An arginine stands among leucine, proline and aromatic side chains at the center of this site on an EthD domain-containing protein from Herpotrichiellaceae. The binder is a helical minibinder of 68 residues. All structures and binding outcomes here come from prediction, and none is measured.

Target sequence: MSLQKVDRISILCKRKPGISEDEFHNYWANHHGPLCQELLCKYGIIKYNQFHITPEYKDKLAAFGVQAPSYDGMAEFLVHRFEDMVTFFTAPEYLEKIRPDELKFVDQDTIIFLAGVDYVVVDNNKPVVHKGDSAFSDRRMKNIYPSKL

Starting binder: RRKMSDEESEELIKLLARLATLMERGDPRAPHRFEELERRLGDYVSDPFERMVLRFFAFLQAKRARRA

Backbone model:
């Protein structure tokens, strides 16, 4: 397995008021996901993943006294550069076709963006050794995106 | 300032999509449309996504100017 620097953008959200958990998860996976596929590939998104926080898994945590999270999903994007996500979210095709669809099932007031880097320590049940250029460094953090505009 | 309704969000998104098209084409109307949208968003407290998109447009404009 080769190691590469990737940026992660994650978007936490709650389902839109008035829809059921079943409606949210089915719409996101079976309609919204496929709607996005071609455009995500066009804009060089390495991986798009849907983390579905379903009632079954909320119940699993609650059964052990762990507080269940109040969110319903997290969209996760791996990109080569943060600018790739900037370009995607400003694309006419995204704004015309994908963004309006998000209004149908996502509570817009609950959206939280997270941006960072993935630093893989164990992969496929095996240790990952970081040496030389793959070692974590403050210099990589400074080169992730441009200064504030 | 006030919260944006679903109907207001849909209208704003349409205007942002039109701005995106103008910018891709290098249309001279893009700066005026950007300023109009900036003013409209100034009236709302809780519309973080669309405000972020406008900030992304400003970033792309600045980057393009440095490369030219």
């Amino acid at each position: 397995m080769s190691l590469q620097k990737v940026d992660r953008i994650s978007i936490l959200c709650k389902r839109k008021p008035g829809i059921s958990e079943d409606e949210f998860h089915n719409y996101w996976a079976n309609h919204h996901g496929p709607l996005c596929q071609e455009l995500l590939c066009k804009y060089g998104i390495i991986k798009y993943n849907q983390f579905h926080i379903t009632p079954e898994y909320k119940d699993k945590l609650a059964a052990f006294g762990v507080q269940a999270p109040s969110y319903d999903g997290m969209a996760e994007f791996l990109v080569h550069r943060f600018e790739d996500m900037v370009t995607f979210f400003t694309a006419p095709e995204y704004l015309e076709k994908i963004r309006p669809d998000e209004l149908k099932f996502v509570d817009q007031d609950t959206i939280i963006f997270l941006a960072g880097v993935d630093y893989v320590v164990v992969d496929n049940n095996k240790p990952v050794v970081h040496k030389g250029d793959s070692a974590f460094s403050d210099r990589r953090m400074k080169n992730i995106y441009p200064s504030k505009l | 300032r006030r919260k944006m309704s679903d109907e207001e969000s849909e209208e704003l998104i349409k205007l942002l999509a039109r701005l995106a098209t103008l910018m891709e084409r290098g249309d001279p109307r893009a700066p005026h449309r950007f300023e109009e949208l900036e003013r409209r968003l100034g009236d709302y407290v809780s519309d973080p996504f669309e405000r972020m998109v406008l900030r992304f447009f400003a970033f792309l404009q600045a980057k393009r100017a440095r490369r030219a």

Binder helix 1 runs along target P92, L95, P100 and L103. Binder helix 3 covers target F82, V86, F89, T90 and F113, and both helices meet the arginine, R99. Each step edits the parent, meaning the best binder so far.

## Step 1: S9->Q

Introduced into this binder, S9->Q is a predicted improvement for binding. This helix 1 position rests against target L103 both before and after. Glutamine's longer chain may cover the leucine better, though the contacts do not settle the reason. The variant becomes the parent.

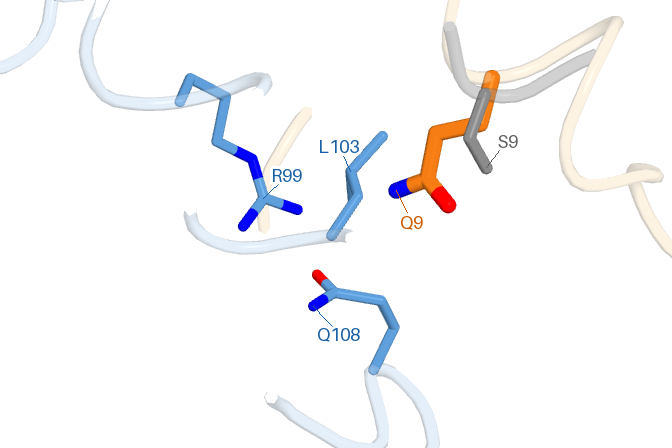
S9->Q near target R99, L103 and Q108, with the old side chain gray, the new one orange and target residues blue. The close-ups each come from a single predicted structure, whose polar contacts are dashed; a bond that most other predictions lack is treated as absent in the text.

## Step 2: E50->Y

The E50->Y variant is expected to be less able to bind the target. On helix 3, a salt bridge to target R99 gives way to a hydrogen bond, and binder A17 loses touch with target L95. A neutral, bulky ring is probably a poorer partner for arginine than a carboxylate. The edit is dropped.

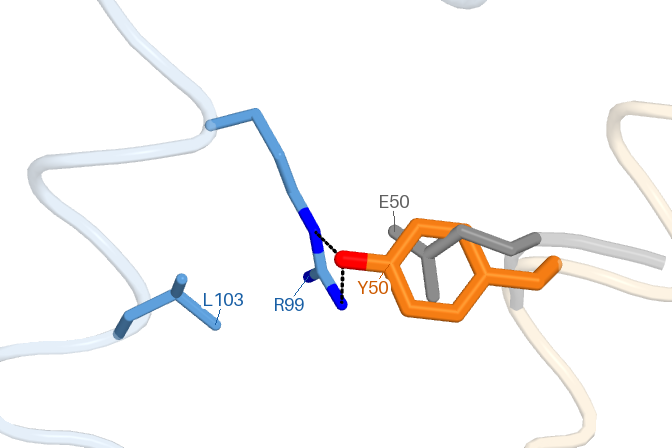
E50->Y with target R99 and L103.

## Step 3: F49->L

The modeled complex suggests that F49->L, versus the parent, barely changes binding. Leucine at this helix 3 position keeps target R99 and F113 but no longer reaches F89 or Y94, while binder M52 picks up F89. The ring's extra reach seems dispensable, but with no gain the parent stays.

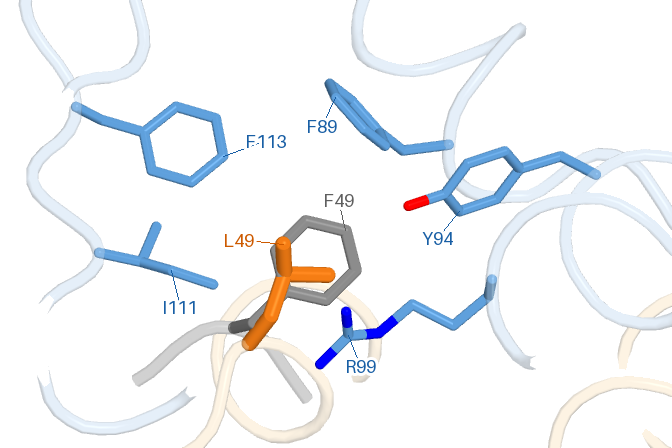
F49->L among target F89, Y94, R99, I111 and F113.

## Step 4: A20->S + T21->Y + E50->D + F57->L

By prediction, A20->S + T21->Y + E50->D + F57->L in the binder greatly weakens binding. On helix 1, S20 adds a hydrogen bond to the backbone of target T90, and Y21 leans on target P92, which threonine only grazed. On helix 3, D50 keeps the bridge to target R99, while L57 loses target L95. The contacts do not account for so large a drop, and all four edits are discarded.

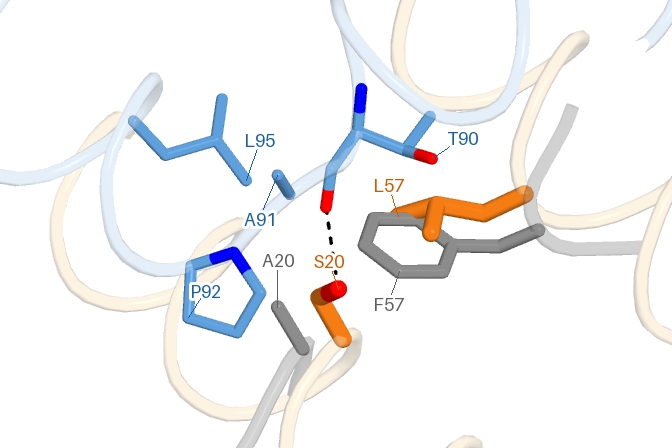
A20->S and F57->L beside target T90, A91, P92 and L95.

## Step 5: D47->P

In this binder, D47->P is a computed gain for binding. Neither residue makes lasting contact with the target here, so the effect is probably indirect: proline may stiffen the loop leading into helix 3. Binder M52 gains target F89, while binder K63 loses its salt bridge to target E83. P47 is carried forward.

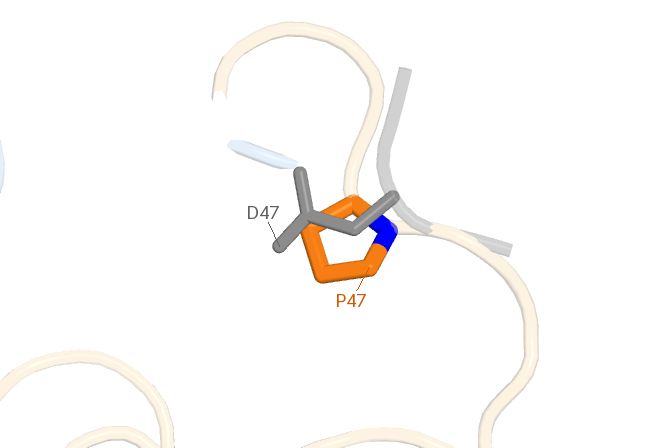
D47->P, with no target residue close enough to draw.

## Step 6: Q9->M + A20->L + E50->S + F59->M

The Q9->M + A20->L + E50->S + F59->M variant is predicted to be far less able to bind. The model finds no reliable placement for it, so its contacts are unknown. Serine cannot reproduce the salt bridge to target R99, and leucine may crowd target P92, but neither explanation is tested alone. The parent stands.

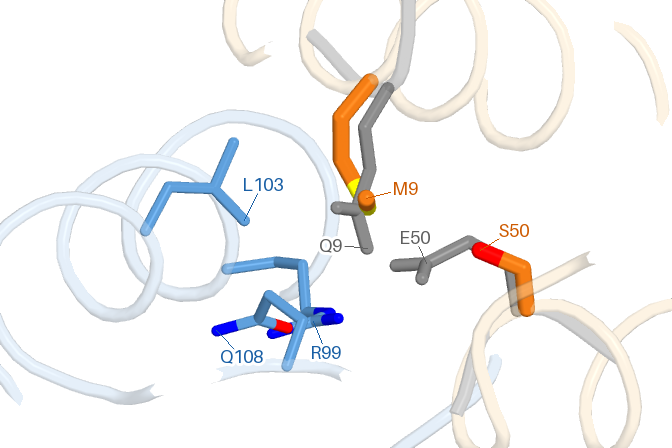
Q9->M and E50->S with target R99, L103 and Q108.

## Step 7: F57->L

Modeling suggests that F57->L leaves binding about level with the parent. The smaller helix 3 side chain holds target T90 and releases L95, which binder V53 now touches. This hints that L57 alone is not behind the drop in step 4. The parent keeps F57.

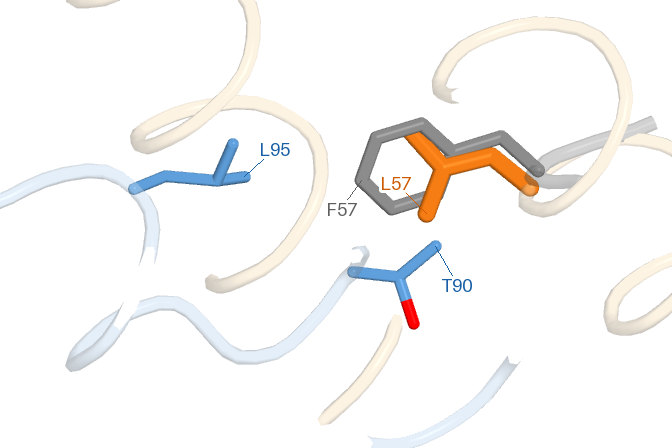
F57->L next to target T90 and L95.

## Step 8: A20->F + P48->Y + F56->Q + F59->I

In the prediction, A20->F + P48->Y + F56->Q + F59->I weakens binding. Binder F56 spans target F82, V86, F89 and T90, whereas polar Q56 meets only V86. Y48 gives up proline's contacts with target D109 and I111, F20 adds target T90, and I59 makes no lasting contact. Lost hydrophobic cover is a plausible cause, though no edit is isolated. None is kept.

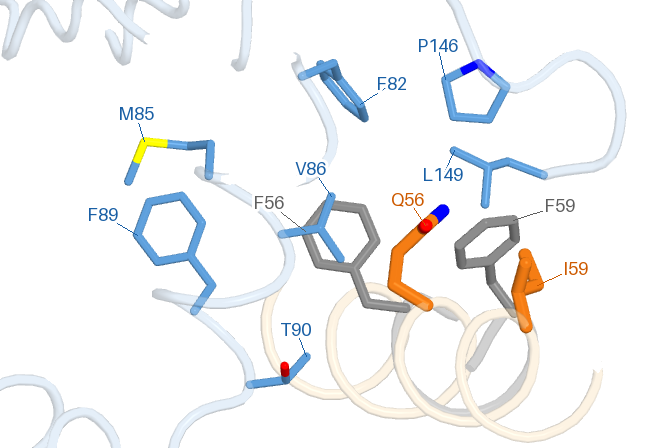
F56->Q and F59->I near target F82, V86, F89 and T90.

## Step 9: F49->L

Introduced into the parent that now carries P47, F49->L is a neutral change for predicted binding. Leucine again gives up target F89 and Y94, keeping R99, I111 and F113. The repeat supports the idea that this position does not require a ring. F49 stays.

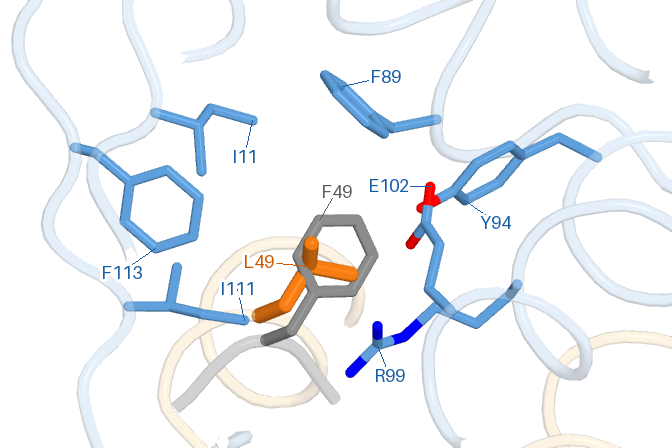
F49->L with target F89, Y94, R99, I111 and F113.

## Step 10: A20->P + P48->A + F49->Y + E50->G

The A20->P + P48->A + F49->Y + E50->G variant is expected to bind far less well, and no dependable complex emerges. Proline within helix 1 and glycine in helix 3 could each destabilize the fold, and glycine also removes the acid facing target R99. The set is rejected.

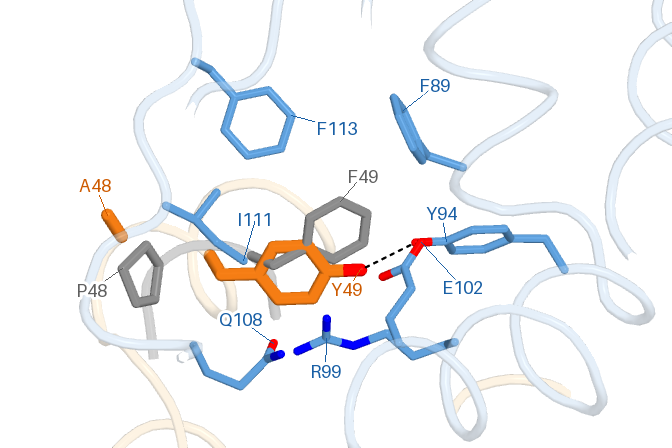
F49->Y and P48->A near target F89, Y94, R99, I111 and F113.

## Step 11: D6->E + I13->V + D43->R + E50->D

The modeled complex suggests that D6->E + I13->V + D43->R + E50->D tightens binding. The three interface edits preserve their chemistry: E6 still pairs with target K16, V13 still fits against target R99, P100 and L103, and D50 still bridges to R99. R43, on helix 2, has no lasting target contact.

Binder L16 and A17 gain target L95 and E96 respectively, while binder Q9 leaves L103. Shorter side chains may let the helices settle closer, but the credit belongs to the set. All four edits enter the parent.

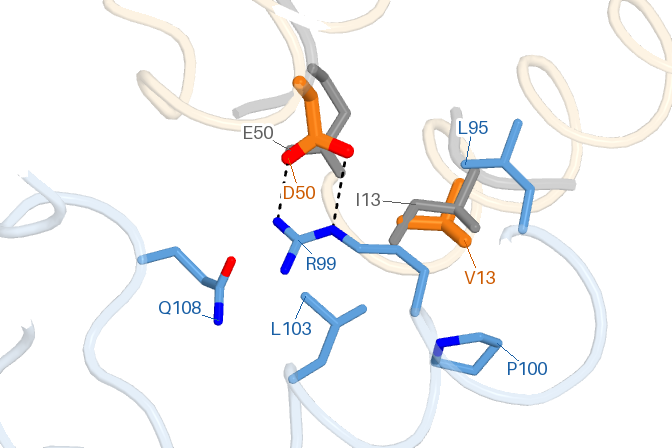
I13->V and E50->D with target L95, R99, P100 and L103.

## Step 12: V13->W

As computed, V13->W in the binder weakens binding. Tryptophan touches the same target residues, R99, P100 and L103, but binder Q9 loses target Q108 and binder L16 loses target L95. The large indole probably shifts helix 1 in a spot that accommodates valine or isoleucine. V13 is retained.

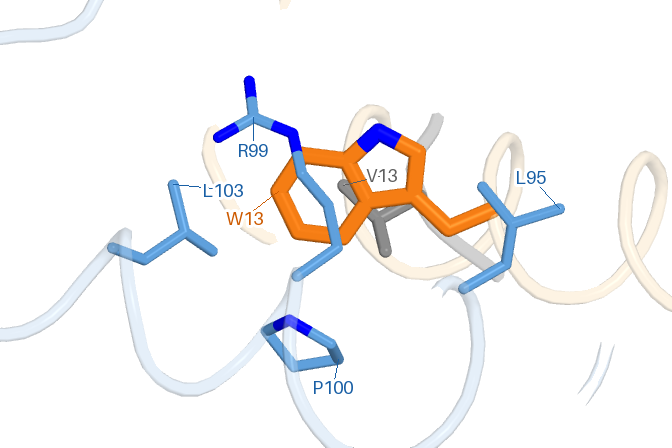
V13->W against target L95, R99, P100 and L103.

## Step 13: L16->F

For this binder, L16->F is predicted to be neutral. Either helix 1 side chain lies against target L95, though the ring costs binder V53 its own contact there. Added bulk seems merely to redistribute the packing, and the parent is unchanged.

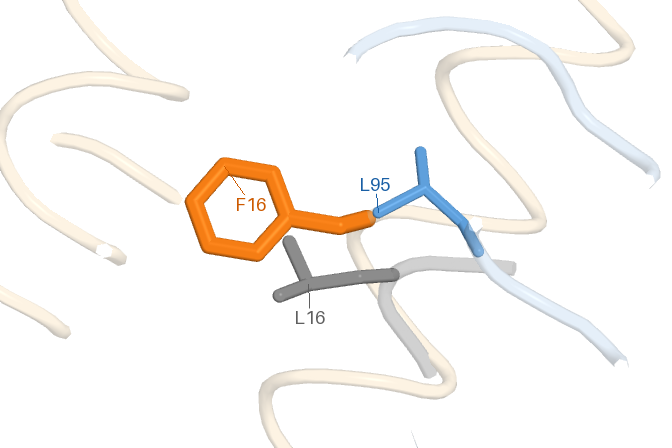
L16->F beside target L95.

## Step 14: K3->R

The K3->R variant is expected to be about as able to bind as the parent. From the N-terminal loop, both residues touch target D109 and form a salt bridge with it, so either positive group appears to serve. K3 remains.

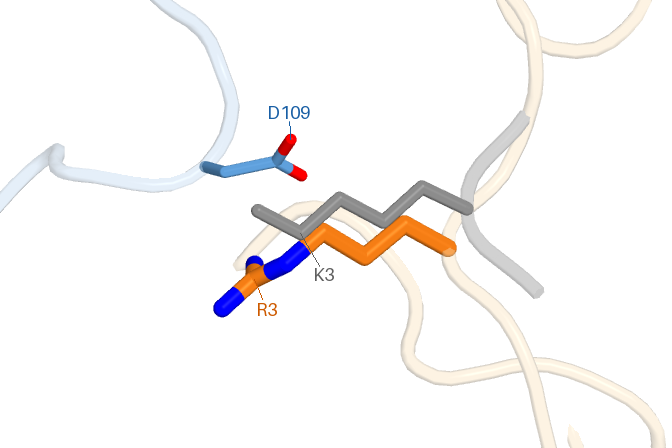
K3->R facing target D109.

## Step 15: E10->V + L12->F + F49->K + F56->M

The model suggests that E10->V + L12->F + F49->K + F56->M hardly changes binding. K49 lies along target F89, R99 and F113, hydrogen-bonds to Y94 and forms a salt bridge with E102. M56 keeps target V86 and F89 but loses F82 and T90. V10 still touches target L103, and position 12 stays out of the interface. Polar gains may offset lost packing, and the set is not adopted.

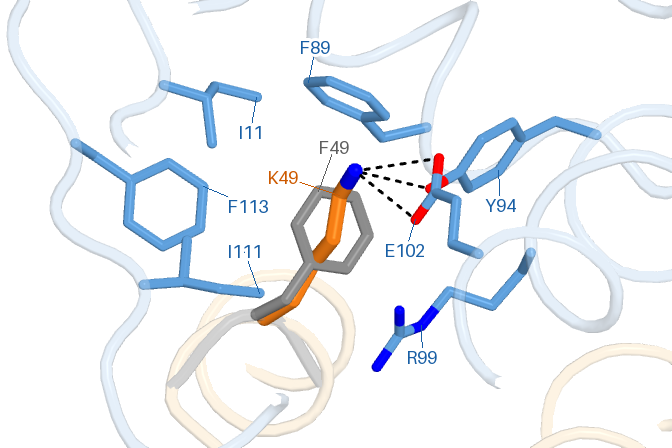
F49->K among target F89, Y94, R99, E102 and F113.

## Step 16: K3->R + A20->L + F49->Y + D50->Q

By prediction, K3->R + A20->L + F49->Y + D50->Q weakens binding sharply, leaving no trustworthy pose. K3->R is neutral alone, so suspicion falls on the others: bulk beside target P92, a hydroxyl added at binder position 49, and no charge opposite target R99. The parent stands.

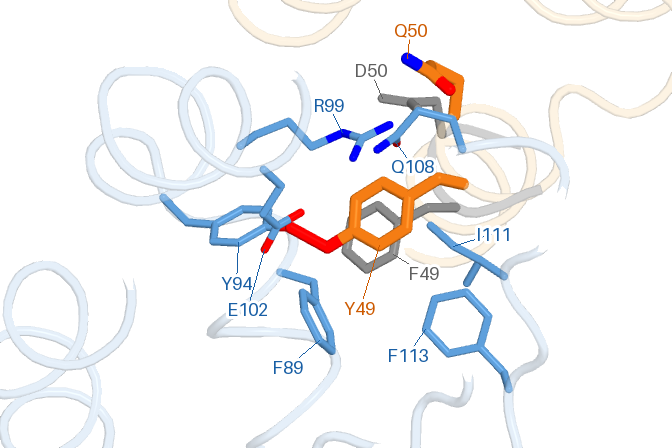
F49->Y and D50->Q near target F89, Y94, R99 and F113.

## Step 17: V13->I + A17->Y + F49->N + F57->L

Introduced together, V13->I + A17->Y + F49->N + F57->L is a large predicted setback. I13 keeps valine's contacts, Y17 adds target P92, N49 loses target F89 and Y94, and L57 loses target L95. Earlier designs tolerate I13 and L57, so likelier causes are tyrosine's bulk on helix 1 or a short polar residue in a largely hydrophobic pocket. Nothing is carried forward.

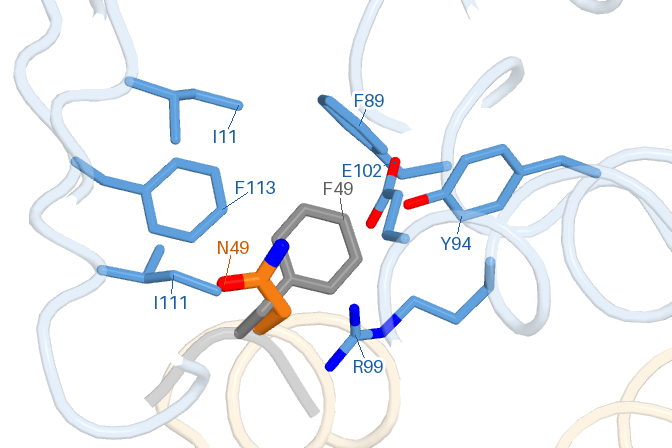
F49->N with target F89, Y94, R99, I111 and F113.

## Step 18: A17->I + A20->K + P48->F + F49->M

The A17->I + A20->K + P48->F + F49->M variant is expected to be far less able to bind. I17 keeps alanine's partners, while K20 leaves target P92 for L95 and the backbone of T90. F48 trades target D109 for F113, and M49 loses target Y94 and R99. Binder E10, L16 and E24 also lose contacts, suggesting that replacing the two alanines displaces helix 1. The set is discarded.

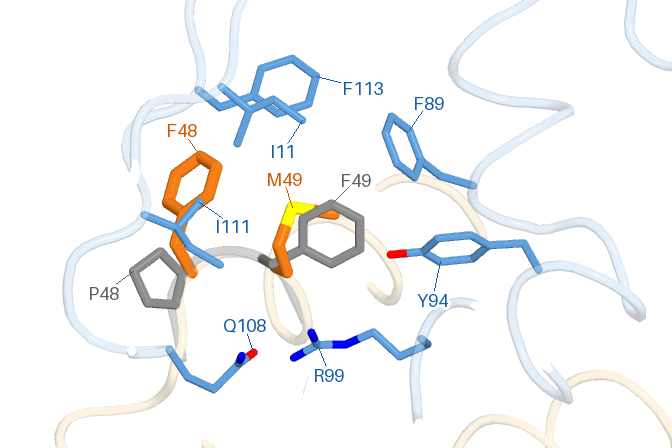
F49->M and P48->F near target F89, R99, I111 and F113.

## The resulting design

The best design is the one from step 11, carrying D6->E + S9->Q + I13->V + D43->R + D47->P + E50->D. It is predicted to bind far better than the starting binder, with a confidently modeled interface.

Final binder: RRKMSEEEQEELVKLLARLATLMERGDPRAPHRFEELERRLGRYVSPPFDRMVLRFFAFLQAKRARRA

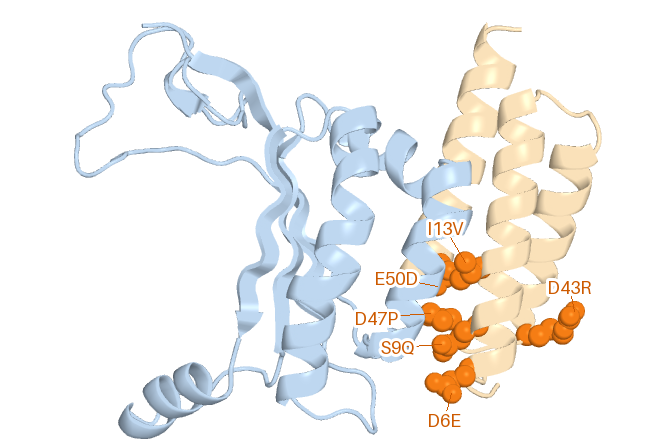
The final complex, with the target pale blue, the binder pale orange and side chains that differ from the start as orange spheres.

## What this target wants

The predictions favor an acid at binder position 50, opposite target R99. Every variant without one fares worse, although only tyrosine is tested alone. At the edge, the best design pairs an acid at 6 with target K16 and lysine at 3 with target D109, where arginine does equally well.

On helix 1, they favor glutamine at 9, a compact branched residue at 13 against target P100 and L103, and leucine or phenylalanine at 16 against target L95. Alanine is the safest choice at 17 and 20: every replacement fares worse, though always alongside other edits.

Proline is favored at 47, ahead of helix 3. That helix supplies hydrophobic cover, with F49 against target F89, Y94 and F113, and F56 across target F82, V86, F89 and T90. Leucine is tolerated at 49 or 57, as are K49 and M56 within one combined edit.

The predictions argue against tryptophan at 13 and, less directly, against enlarging the helix 1 alanines or putting short polar side chains at 49 and 56.